Biochemist: The target is the KEOPS complex Pcc1-like subunit from Ignisphaera aggregans, and the binder is an antibody Fv.

Target: MSYKDYQVEITLCYENEYEKLLLNIIEKSLKAEAINPINSTRAKIELTKIEKCLKIYEEADSLSHIRAITNSYLYLIYTIQKTIDTINNIKQH

Starting design: VH: EVKLVESGGDLVKPGGSLKLSCAASGFTFSSYRMSWVRQTPDKRLEWVATISSEGDSTYYPDSVKGRFTISRDNAKNTLYLQMSSLKSEDTAMYYCARLFGLFNYSMDYWGQGTTVTVSS VL: DIELTQSPSSLTVTAGEKVTMSCKSSQSLDDSRIKVIPPTWYQQKPGQPPKLLIYWAMFRHSGVPDRFTGSGSGRDFTLTISSVQAEDLAVYYCQNSDRHSSTFGAGTKLELK

Structure prediction before any mutation:
């Protein structure tokens, strides 16, 4: 019996107020994606908030599937970071 | 125009002490975690210490724990590394590095380095 | 302890060639799950400090040319230079870090001709 296939954990931690704001936005965006399944019924995504950190746990039935999920989430996080950085620079300067 | 400038590297004898400084400019120093990383003569990179943005948390590998102390003065935009009980294996170029954000603790800016030589 | 293995230790190529180098984490098998932290890549040219090249396995730092691409997942990661330029002569290091520690690979030295 093979219940565990492929598993990935990503941890994001804040150290300052800007990062805290950014992490809150990331958490809300990822929760919205987790409620609406992105691609498959054969994957599990859990978000856990502990102290200053958000942990993103992913589990999937194949290497190609877990790789696709991981890359999709990393790209979403990157896009949020770049968007917020751009807005913050415009408003401050 | 983030700028990090290390100083205080010197030739010291085994068992000696030395204090390194890193002057930071071009960014809000108090908002960033900072690290010291050393490059040994064989070109290996070795993490030495990390300090939180407010200085209330510090981290070290076993190789330097108890001998090295990282500290910072946010009013002076300066990072420090106090080294004691120096050994020949501590000989290296010591870099000051700024840690990038929440994503993976990447070091997005490095100083030019300061050389520490421990030799009899 | 987790180690990072970079291969090859050195590469000699002709300008314009495609180059691929590897960064793999070593770890004990774990029946519960594998902790994966996407690595960072640094470029160090002779006489210079390291410079951030790629973070989170695949994102280029500001100002990094498009010919540099990071990829991979799990414990196996690669850095690719699609068409090597003369200015790419350097040692390339991967790094894995968490909140409390950091580990660097031994580096891959890129040489031309």
């Amino acid at each position: 019996m093979s219940y565990k296939d492929y598993q990935v954990e990503i941890t994001l931690c804040y150290e300052n107020e800007y990062e805290k704001l950014l992490l809150n936005i990331i958490e809300k965006s990822l929760k919205a994606e987790a409620i609406n399944p992105i691609n498959s019924t054969r994957a599990k995504i859990e978000l856990t908030k502990i102290e200053k950190c958000l942990k993103i746990y992913e589990e999937a039935d194949s290497l190609s599937h877990i790789r696709a999920i991981t890359n999709s989430y990393l790209y979403l996080i990157y896009t949020i970071q770049k968007t917020i950085d751009t807005i913050n620079n415009i408003k401050q300067h | 125009e983030v700028k990090l400038v290390e100083s205080g590297g010197d030739l010291v004898k085994p068992g000696g002490s030395l204090k390194l400084s890193c002057a930071a400019s071009g960014f809000t120093f108090s908002s960033y975690r900072m690290s010291w990383v050393r490059q040994t003569p064989d070109k290996r990179l070795e993490w030495v210490a990390t300090i939180s943005s407010e200085g209330d948390s510090t981290y070290y590998p076993d190789s330097v724990k108890g001998r090295f102390t990282i500290s910072r003065d946010n009013a002076k935009n300066t990072l420090y590394l106090q080294m004691s009980s120096l050994k020949s294996e501590d000989t290296a170029m010591y870099y000051c590095a700024r840690l990038f954000g929440l994503f993976n603790y990447s070091m997005d800016y490095w100083g030019q380095g300061t050389t520490v030589t421990v030799s009899s | 302890d987790i180690e990072l293995t970079q291969s090859p230790s050195s590469l000699t190529v002709t300008a314009g060639e495609k180059v691929t180098m590897s960064c793999k984490s070593s770890q004990s098998l774990d029946d519960s799950r594998i902790k994966v932290i996407p690595p960072t890549w640094y470029q160090q040219k002779p006489g210079q400090p390291p410079k951030l090249l790629i973070y989170w396995a695949m994102f280029r730092h500001s100002g990094v040319p498009d010919r540099f691409t990071g990829s991979g997942s799990g414990r196996d990661f690669t850095l690719t230079i699609s068409s090597v330029q003369a200015e790419d002569l350097a040692v390339y290091y991967c790094q894995n870090s968490d909140r409390h520690s950091s580990t660097f690979g031994a580096g891959t030295k890129l040489e031309l001709k």

How does it sit?

Structural biologist: Every structure and outcome here is predicted; none is measured. Numbering is sequential along each chain; residues marked VH or VL are the binder's, and the rest are the target's. VH reaches Glu15, Glu19 and a hydrophobic patch around Leu12. VL's first CDR lies by the strand containing Gln7, and its second covers the helix bearing Leu74 and Tyr78.

Biochemist: The first step is VH Arg33Asn + VL Ile34Asp + VL Trp56Val. The arginine pairs with Glu15 and Glu19, the isoleucine grazes the strand, and the tryptophan rests on Ile77. Improvement or regression?

Structural biologist: A large predicted regression, with no reliable pose. Losing both salt bridges and a bulky ring is a plausible cause.

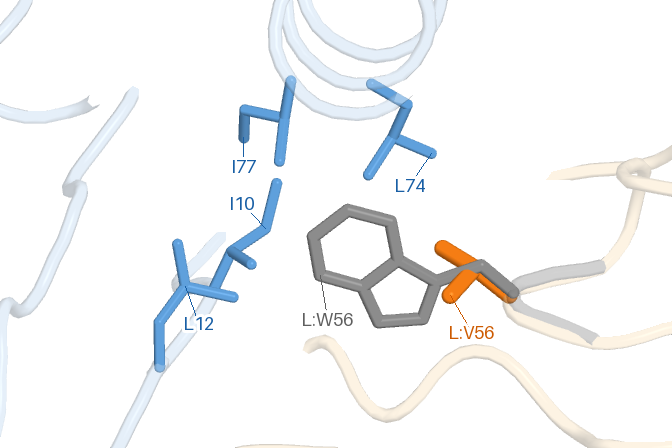
VL Trp56Val, overlaid on the earlier pose near Leu74 and Ile77, with the old side chain gray, the new orange and target residues blue. Dashes in these pictures mark polar contacts in a single prediction; a bond that most other predictions lack is treated as absent in the text.

Biochemist: VH Arg33Trp + VH Leu102Pro + VL Arg33Gly? The leucine touches Leu12, Glu19 and Leu22, and VL Arg33 pairs with Glu9. Gain or loss?

Structural biologist: A predicted loss, again without a dependable pose. Two positive charges leave an acidic surface, and proline may distort CDR-H3.

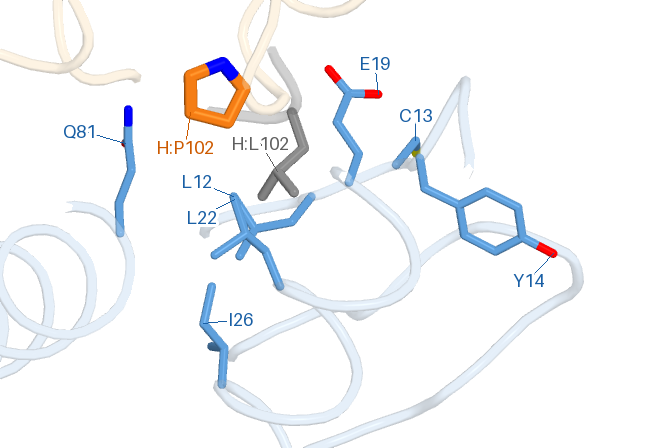
VH Leu102Pro with Leu12, Glu19 and Leu22.

Biochemist: VH Tyr105Asn + VL Trp56Tyr replaces a tyrosine without steady contacts and the ring on Ile77. Is affinity expected to increase?

Structural biologist: No change is expected. VL Tyr56 meets Ile10, Leu12 and Leu74 and hydrogen-bonds to Thr11's backbone, so another aromatic seems acceptable.

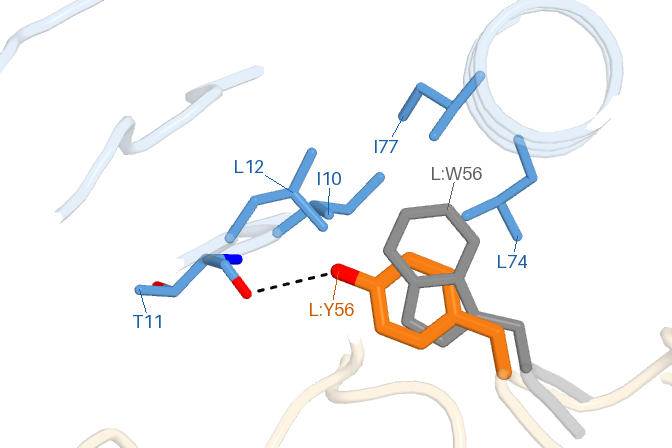
VL Trp56Tyr with Ile10, Thr11, Leu12 and Leu74.

Biochemist: In VH Phe103Trp + VL Val36Met, the phenylalanine leaves Leu12 and Ile26, and the valine leaves Val8. Will it bind worse?

Structural biologist: No, about equally in the prediction. The tryptophan keeps only Leu12, while the methionine keeps Val8 and adds Thr70. Extra bulk apparently buys little.

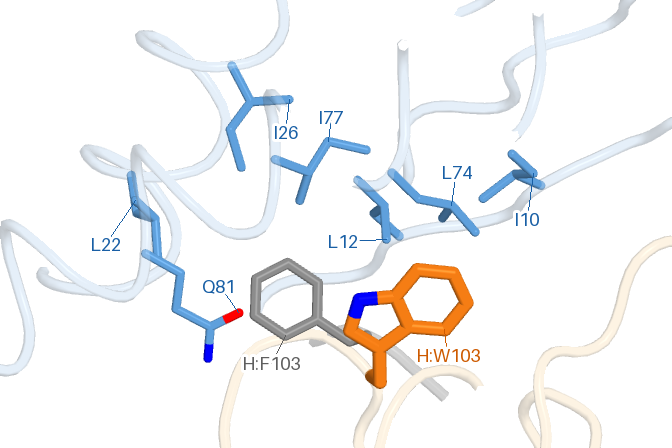
VH Phe103Trp with Leu12 and Ile26.

Biochemist: VH Phe103Leu + VL Trp56Lys + VL Arg99Leu replaces both rings and an arginine lying against Cys13 and Cys53. Improvement or regression?

Structural biologist: A predicted regression, with the pose uncertain. Lysine may suit the hydrophobic surroundings of Ile77 poorly.

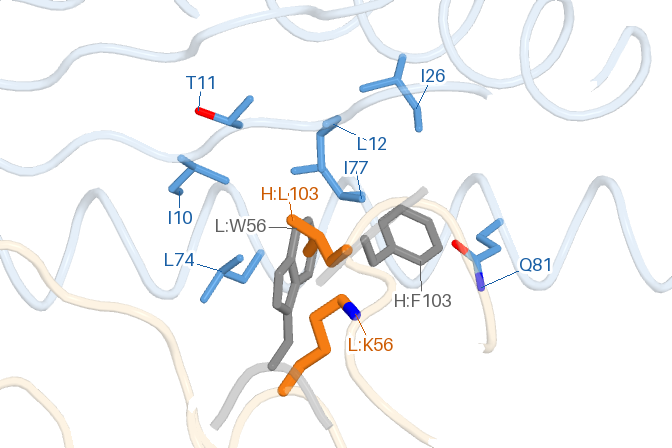
VH Phe103Leu and VL Trp56Lys with Leu12, Ile26 and Ile77.

Biochemist: VH Phe103Met + VL Arg33Ile + VL Arg99Tyr changes the contacts with Leu12, Glu9 and the cysteines. Gain or loss?

Structural biologist: Seemingly neither, as modelled. Methionine packs against Ile10, Leu12 and Leu74, isoleucine against Gln7, Val8 and Tyr57, and tyrosine against Cys13. The Glu9 salt bridge looks dispensable.

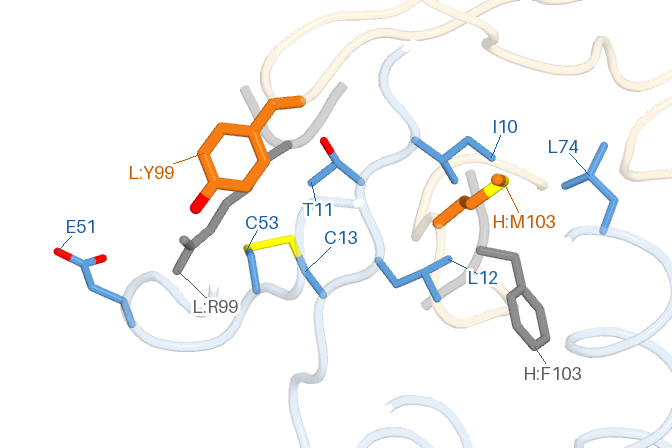
VH Phe103Met and VL Arg99Tyr with Leu12, Cys13 and Leu74.

Biochemist: VH Ser52Asp + VH Phe100Asn alters residues that only brush Glu15 and Gln81, respectively. Should affinity rise?

Structural biologist: No change is expected. The aspartate sits near the like-charged Glu15, the asparagine skims Glu19, and VH Arg33 loses its Glu19 bridge, all without evident cost.

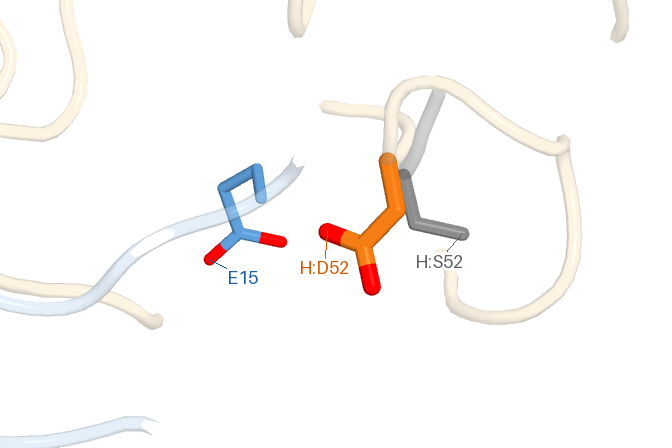
VH Ser52Asp beside Glu15.

Biochemist: In VH Tyr105Glu + VL Asp31Tyr + VL Phe59Val, only the phenylalanine has steady partners: Leu74, Tyr75 and Tyr78. Will it bind worse?

Structural biologist: Yes, worse by prediction, and no pose is convincing. Valine is probably too small to span those helix residues.

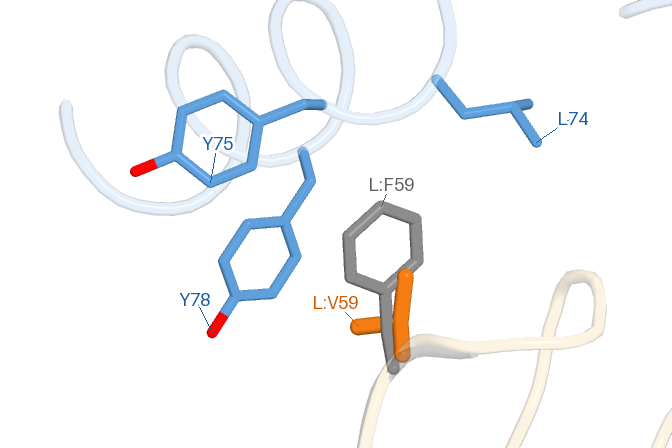
VL Phe59Val, overlaid on the earlier pose, with Leu74, Tyr75 and Tyr78.

Biochemist: VH Leu102Val + VL Phe59Trp shrinks the residue on Leu22 and enlarges the one on Tyr78. Improvement or regression?

Structural biologist: A predicted regression, without a trustworthy pose. Both remain hydrophobic, so shape may matter at one or both sites.

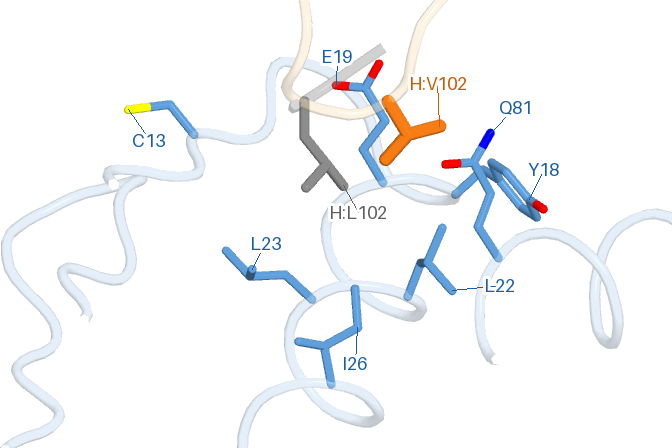
VH Leu102Val with Glu19 and Leu22.

Biochemist: VH Arg33Trp + VH Leu102Pro + VL Arg99Gly replaces the partners of Glu15, Leu22 and Cys53. Gain or loss?

Structural biologist: A large predicted loss, with no settled pose. The VH pair has now fared badly twice, which casts suspicion on it without separating its members.

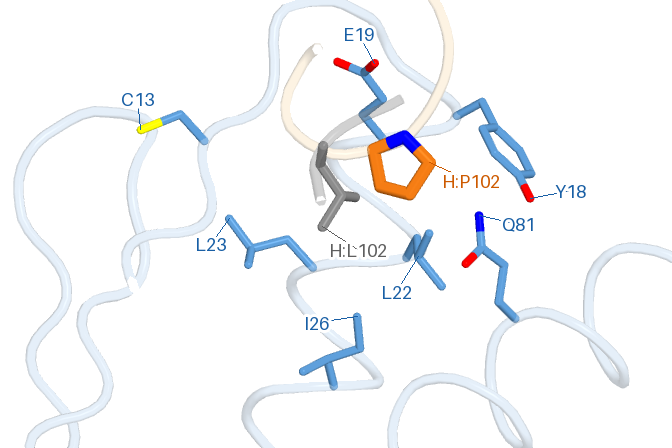
VH Leu102Pro with Cys13, Glu19 and Leu22.

Biochemist: Next is VL Asp30Ser + VL Arg33Lys + VL Pro38Phe. The aspartate has no steady partner, the arginine touches Gln7, Glu9 and Tyr57, and the proline touches Leu74. Is an increase expected?

Structural biologist: Yes, a large one, and this becomes the working design. The phenylalanine covers Val8, Thr70 and Leu74. The lysine reaches Lys4, Asp5, Gln7 and Glu59, while the serine stays free. VL Ile34 and VL Val36 gain backbone hydrogen bonds to Asp5 and Gln7. Fuller packing and strand-like pairing probably both help.

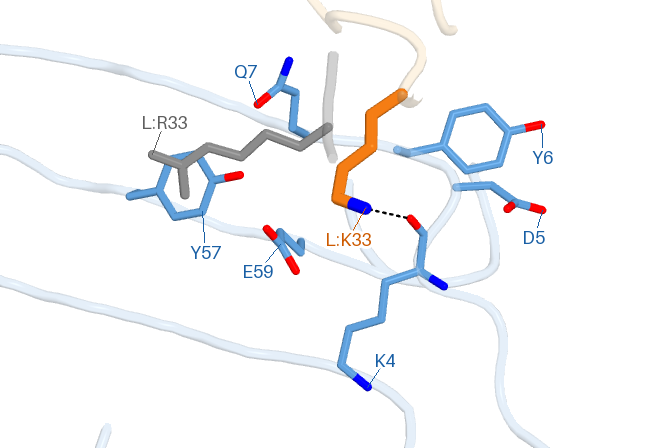
VL Arg33Lys, with the old binder overlaid on the new pose, near Lys4, Asp5, Gln7 and Glu59.

Biochemist: In VH Phe100Thr + VL Ser30Asp + VL Arg99Pro, only the arginine has a steady contact, Cys13. Will it bind worse?

Structural biologist: No, about equally in the model. Proline touches Thr11 and Cys13; the other two stay free. Since the aspartate returns harmlessly, VL Ser30 probably contributed little.

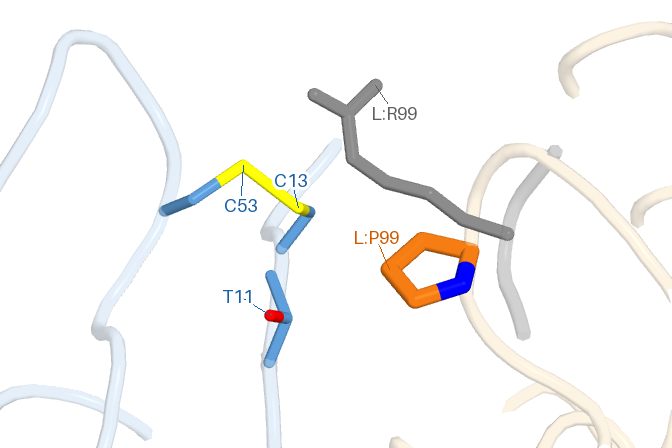
VL Arg99Pro with Thr11 and Cys13.

Biochemist: VH Arg33Trp + VL Lys33Arg + VL Phe38Ala changes the partners of Glu15 and Asp5, and the ring on Val8. Improvement or regression?

Structural biologist: A large predicted regression, with no credible pose. Alanine would leave a hydrophobic gap, and tryptophan cannot form salt bridges.

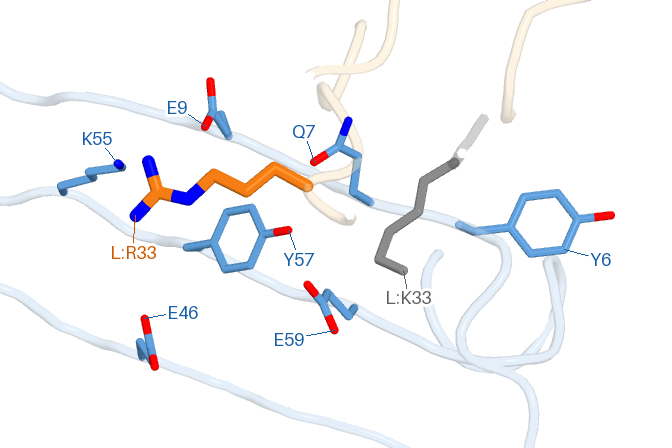
VL Lys33Arg, overlaid on the earlier pose, with Gln7, Glu9 and Tyr57.

Biochemist: VL Lys33Arg + VL Met58Leu repeats that lysine substitution and replaces a methionine on Asn71 and Leu74. Gain or loss?

Structural biologist: Seemingly a wash, by prediction. Arginine lies along Asp5 to Gln7 and pairs with Glu59; leucine keeps Asn71. Either basic residue appears to serve, which points toward VL Phe38 in the earlier gain, though nothing isolates it.

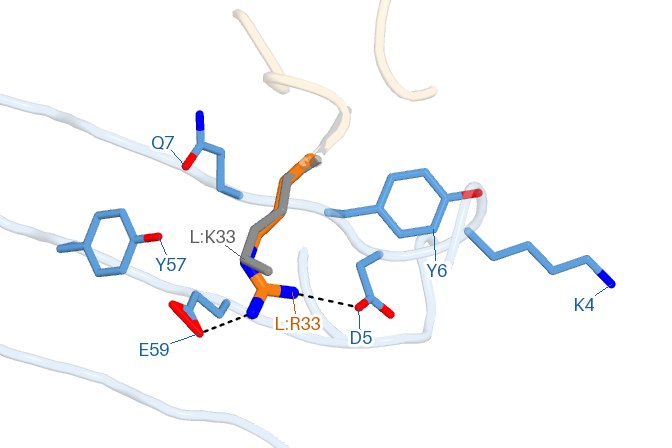
VL Lys33Arg with Asp5, Gln7 and Glu59.

Biochemist: VH Ser52Lys + VL Ile34Asn changes the serine near Glu15 and the isoleucine that touches Tyr6 and bonds to the strand. Should affinity rise?

Structural biologist: No change is expected. Lysine only grazes Glu15. Asparagine keeps Tyr6 and the bonds to Asp5 and Gln7, presumably because those use its backbone.

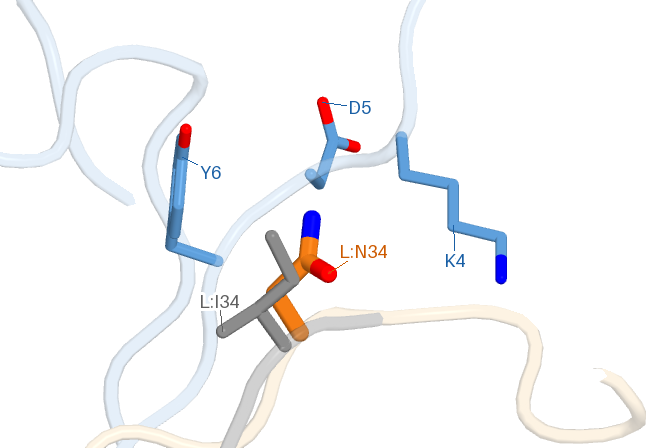
VL Ile34Asn with Lys4, Asp5 and Tyr6.

Biochemist: VH Arg33Asn + VH Gly101Leu + VL Lys33Tyr replaces the partners of Glu15 and Asp5, plus a glycine skimming Glu19 and Gln81. Will it bind worse?

Structural biologist: Yes, far worse in the prediction. The pose shifts: asparagine and leucine hardly engage, tyrosine bonds to Glu9, and VL Ile34 loses Asp5. VL Arg99 takes over Glu15 and Glu19, apparently without compensating.

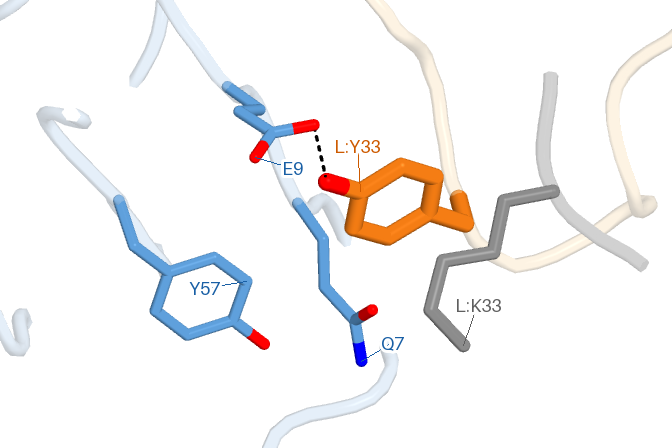
VL Lys33Tyr, with the old binder overlaid on the new pose, near Gln7, Glu9 and Tyr57.

Biochemist: VH Asn104Gly + VH Asp108Val changes two CDR-H3 residues without steady contacts. Improvement or regression?

Structural biologist: A predicted improvement, and it is carried forward. Neither new residue engages the target. VH Ser31 gains Asn16 and VH Ser53 adds contacts with Glu15, while VH Arg33 loses Glu19 and Cys13. The contacts don't explain the gain; altered loop shape might.

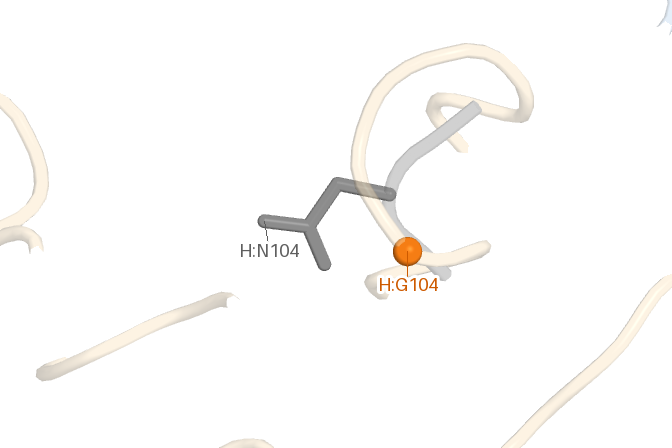
VH Asn104Gly, with no target residue near enough to draw.

Biochemist: What about VH Phe100Thr + VH Gly101Ala + VL His61Tyr? The phenylalanine brushes Glu19 and Gln81; the others lack steady partners. Gain or loss?

Structural biologist: A predicted gain, also kept. Threonine hydrogen-bonds to Glu19, alanine packs against Leu12, and tyrosine stays free, while VH Leu102 lets go of Leu12 and Glu19. That threonine made no contact in its earlier, neutral step, so its value may depend on the surrounding loop.

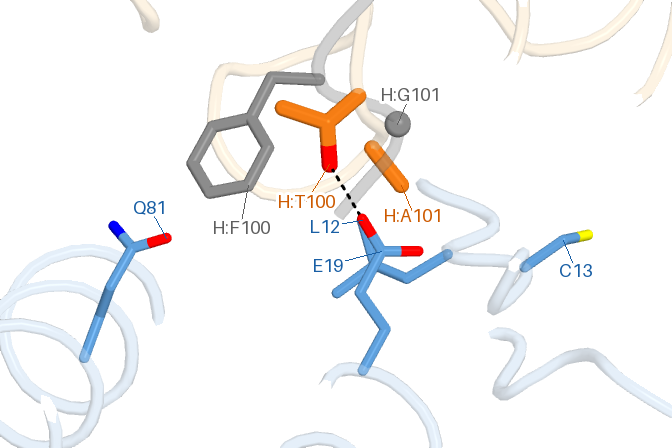
VH Phe100Thr and VH Gly101Ala with Leu12 and Glu19.

Biochemist: Which design is best overall?

Structural biologist: That last one, predicted to bind far better than the start, with a confidently modelled interface. It carries VH Phe100Thr + Gly101Ala + Asn104Gly + Asp108Val and VL Asp30Ser + Arg33Lys + Pro38Phe + His61Tyr.

Final design: VH: EVKLVESGGDLVKPGGSLKLSCAASGFTFSSYRMSWVRQTPDKRLEWVATISSEGDSTYYPDSVKGRFTISRDNAKNTLYLQMSSLKSEDTAMYYCARLTALFGYSMVYWGQGTTVTVSS VL: DIELTQSPSSLTVTAGEKVTMSCKSSQSLSDSKIKVIFPTWYQQKPGQPPKLLIYWAMFRYSGVPDRFTGSGSGRDFTLTISSVQAEDLAVYYCQNSDRHSSTFGAGTKLELK

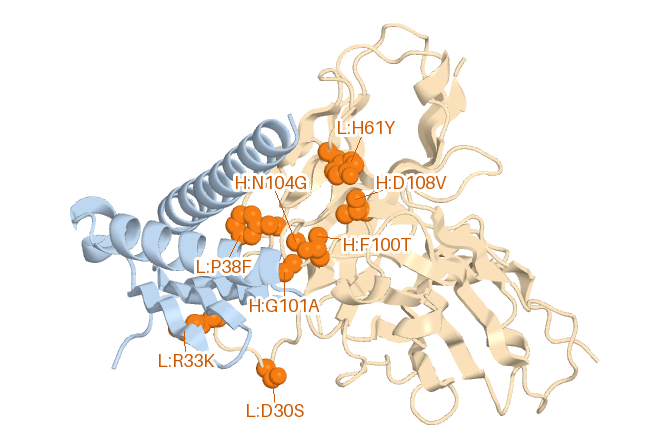
The final complex, with the target pale blue, the binder pale orange and the changed side chains as orange spheres.

Biochemist: What does this target want from a binder?

Structural biologist: The predictions favor aromatics at VL 38, 56 and 59, covering Val8 and the helix around Leu74, and backbone pairing from VL 34 and 36 to Asp5 and Gln7. Lysine or arginine suits VL 33, near Glu59. On the VH side, they favor Arg33 and Ser53 at Glu15, a hydrogen-bonding threonine at 100, a small alanine at 101 and leucine at 102, with glycine at 104 and valine at 108 away from the contacts.

They argue against shrinking those aromatics to valine or alanine, putting lysine at VL 56, or replacing VH Arg33, VH Leu102 or VL Phe59. Every such variant fared worse, though each carried other substitutions, so individual blame remains an inference.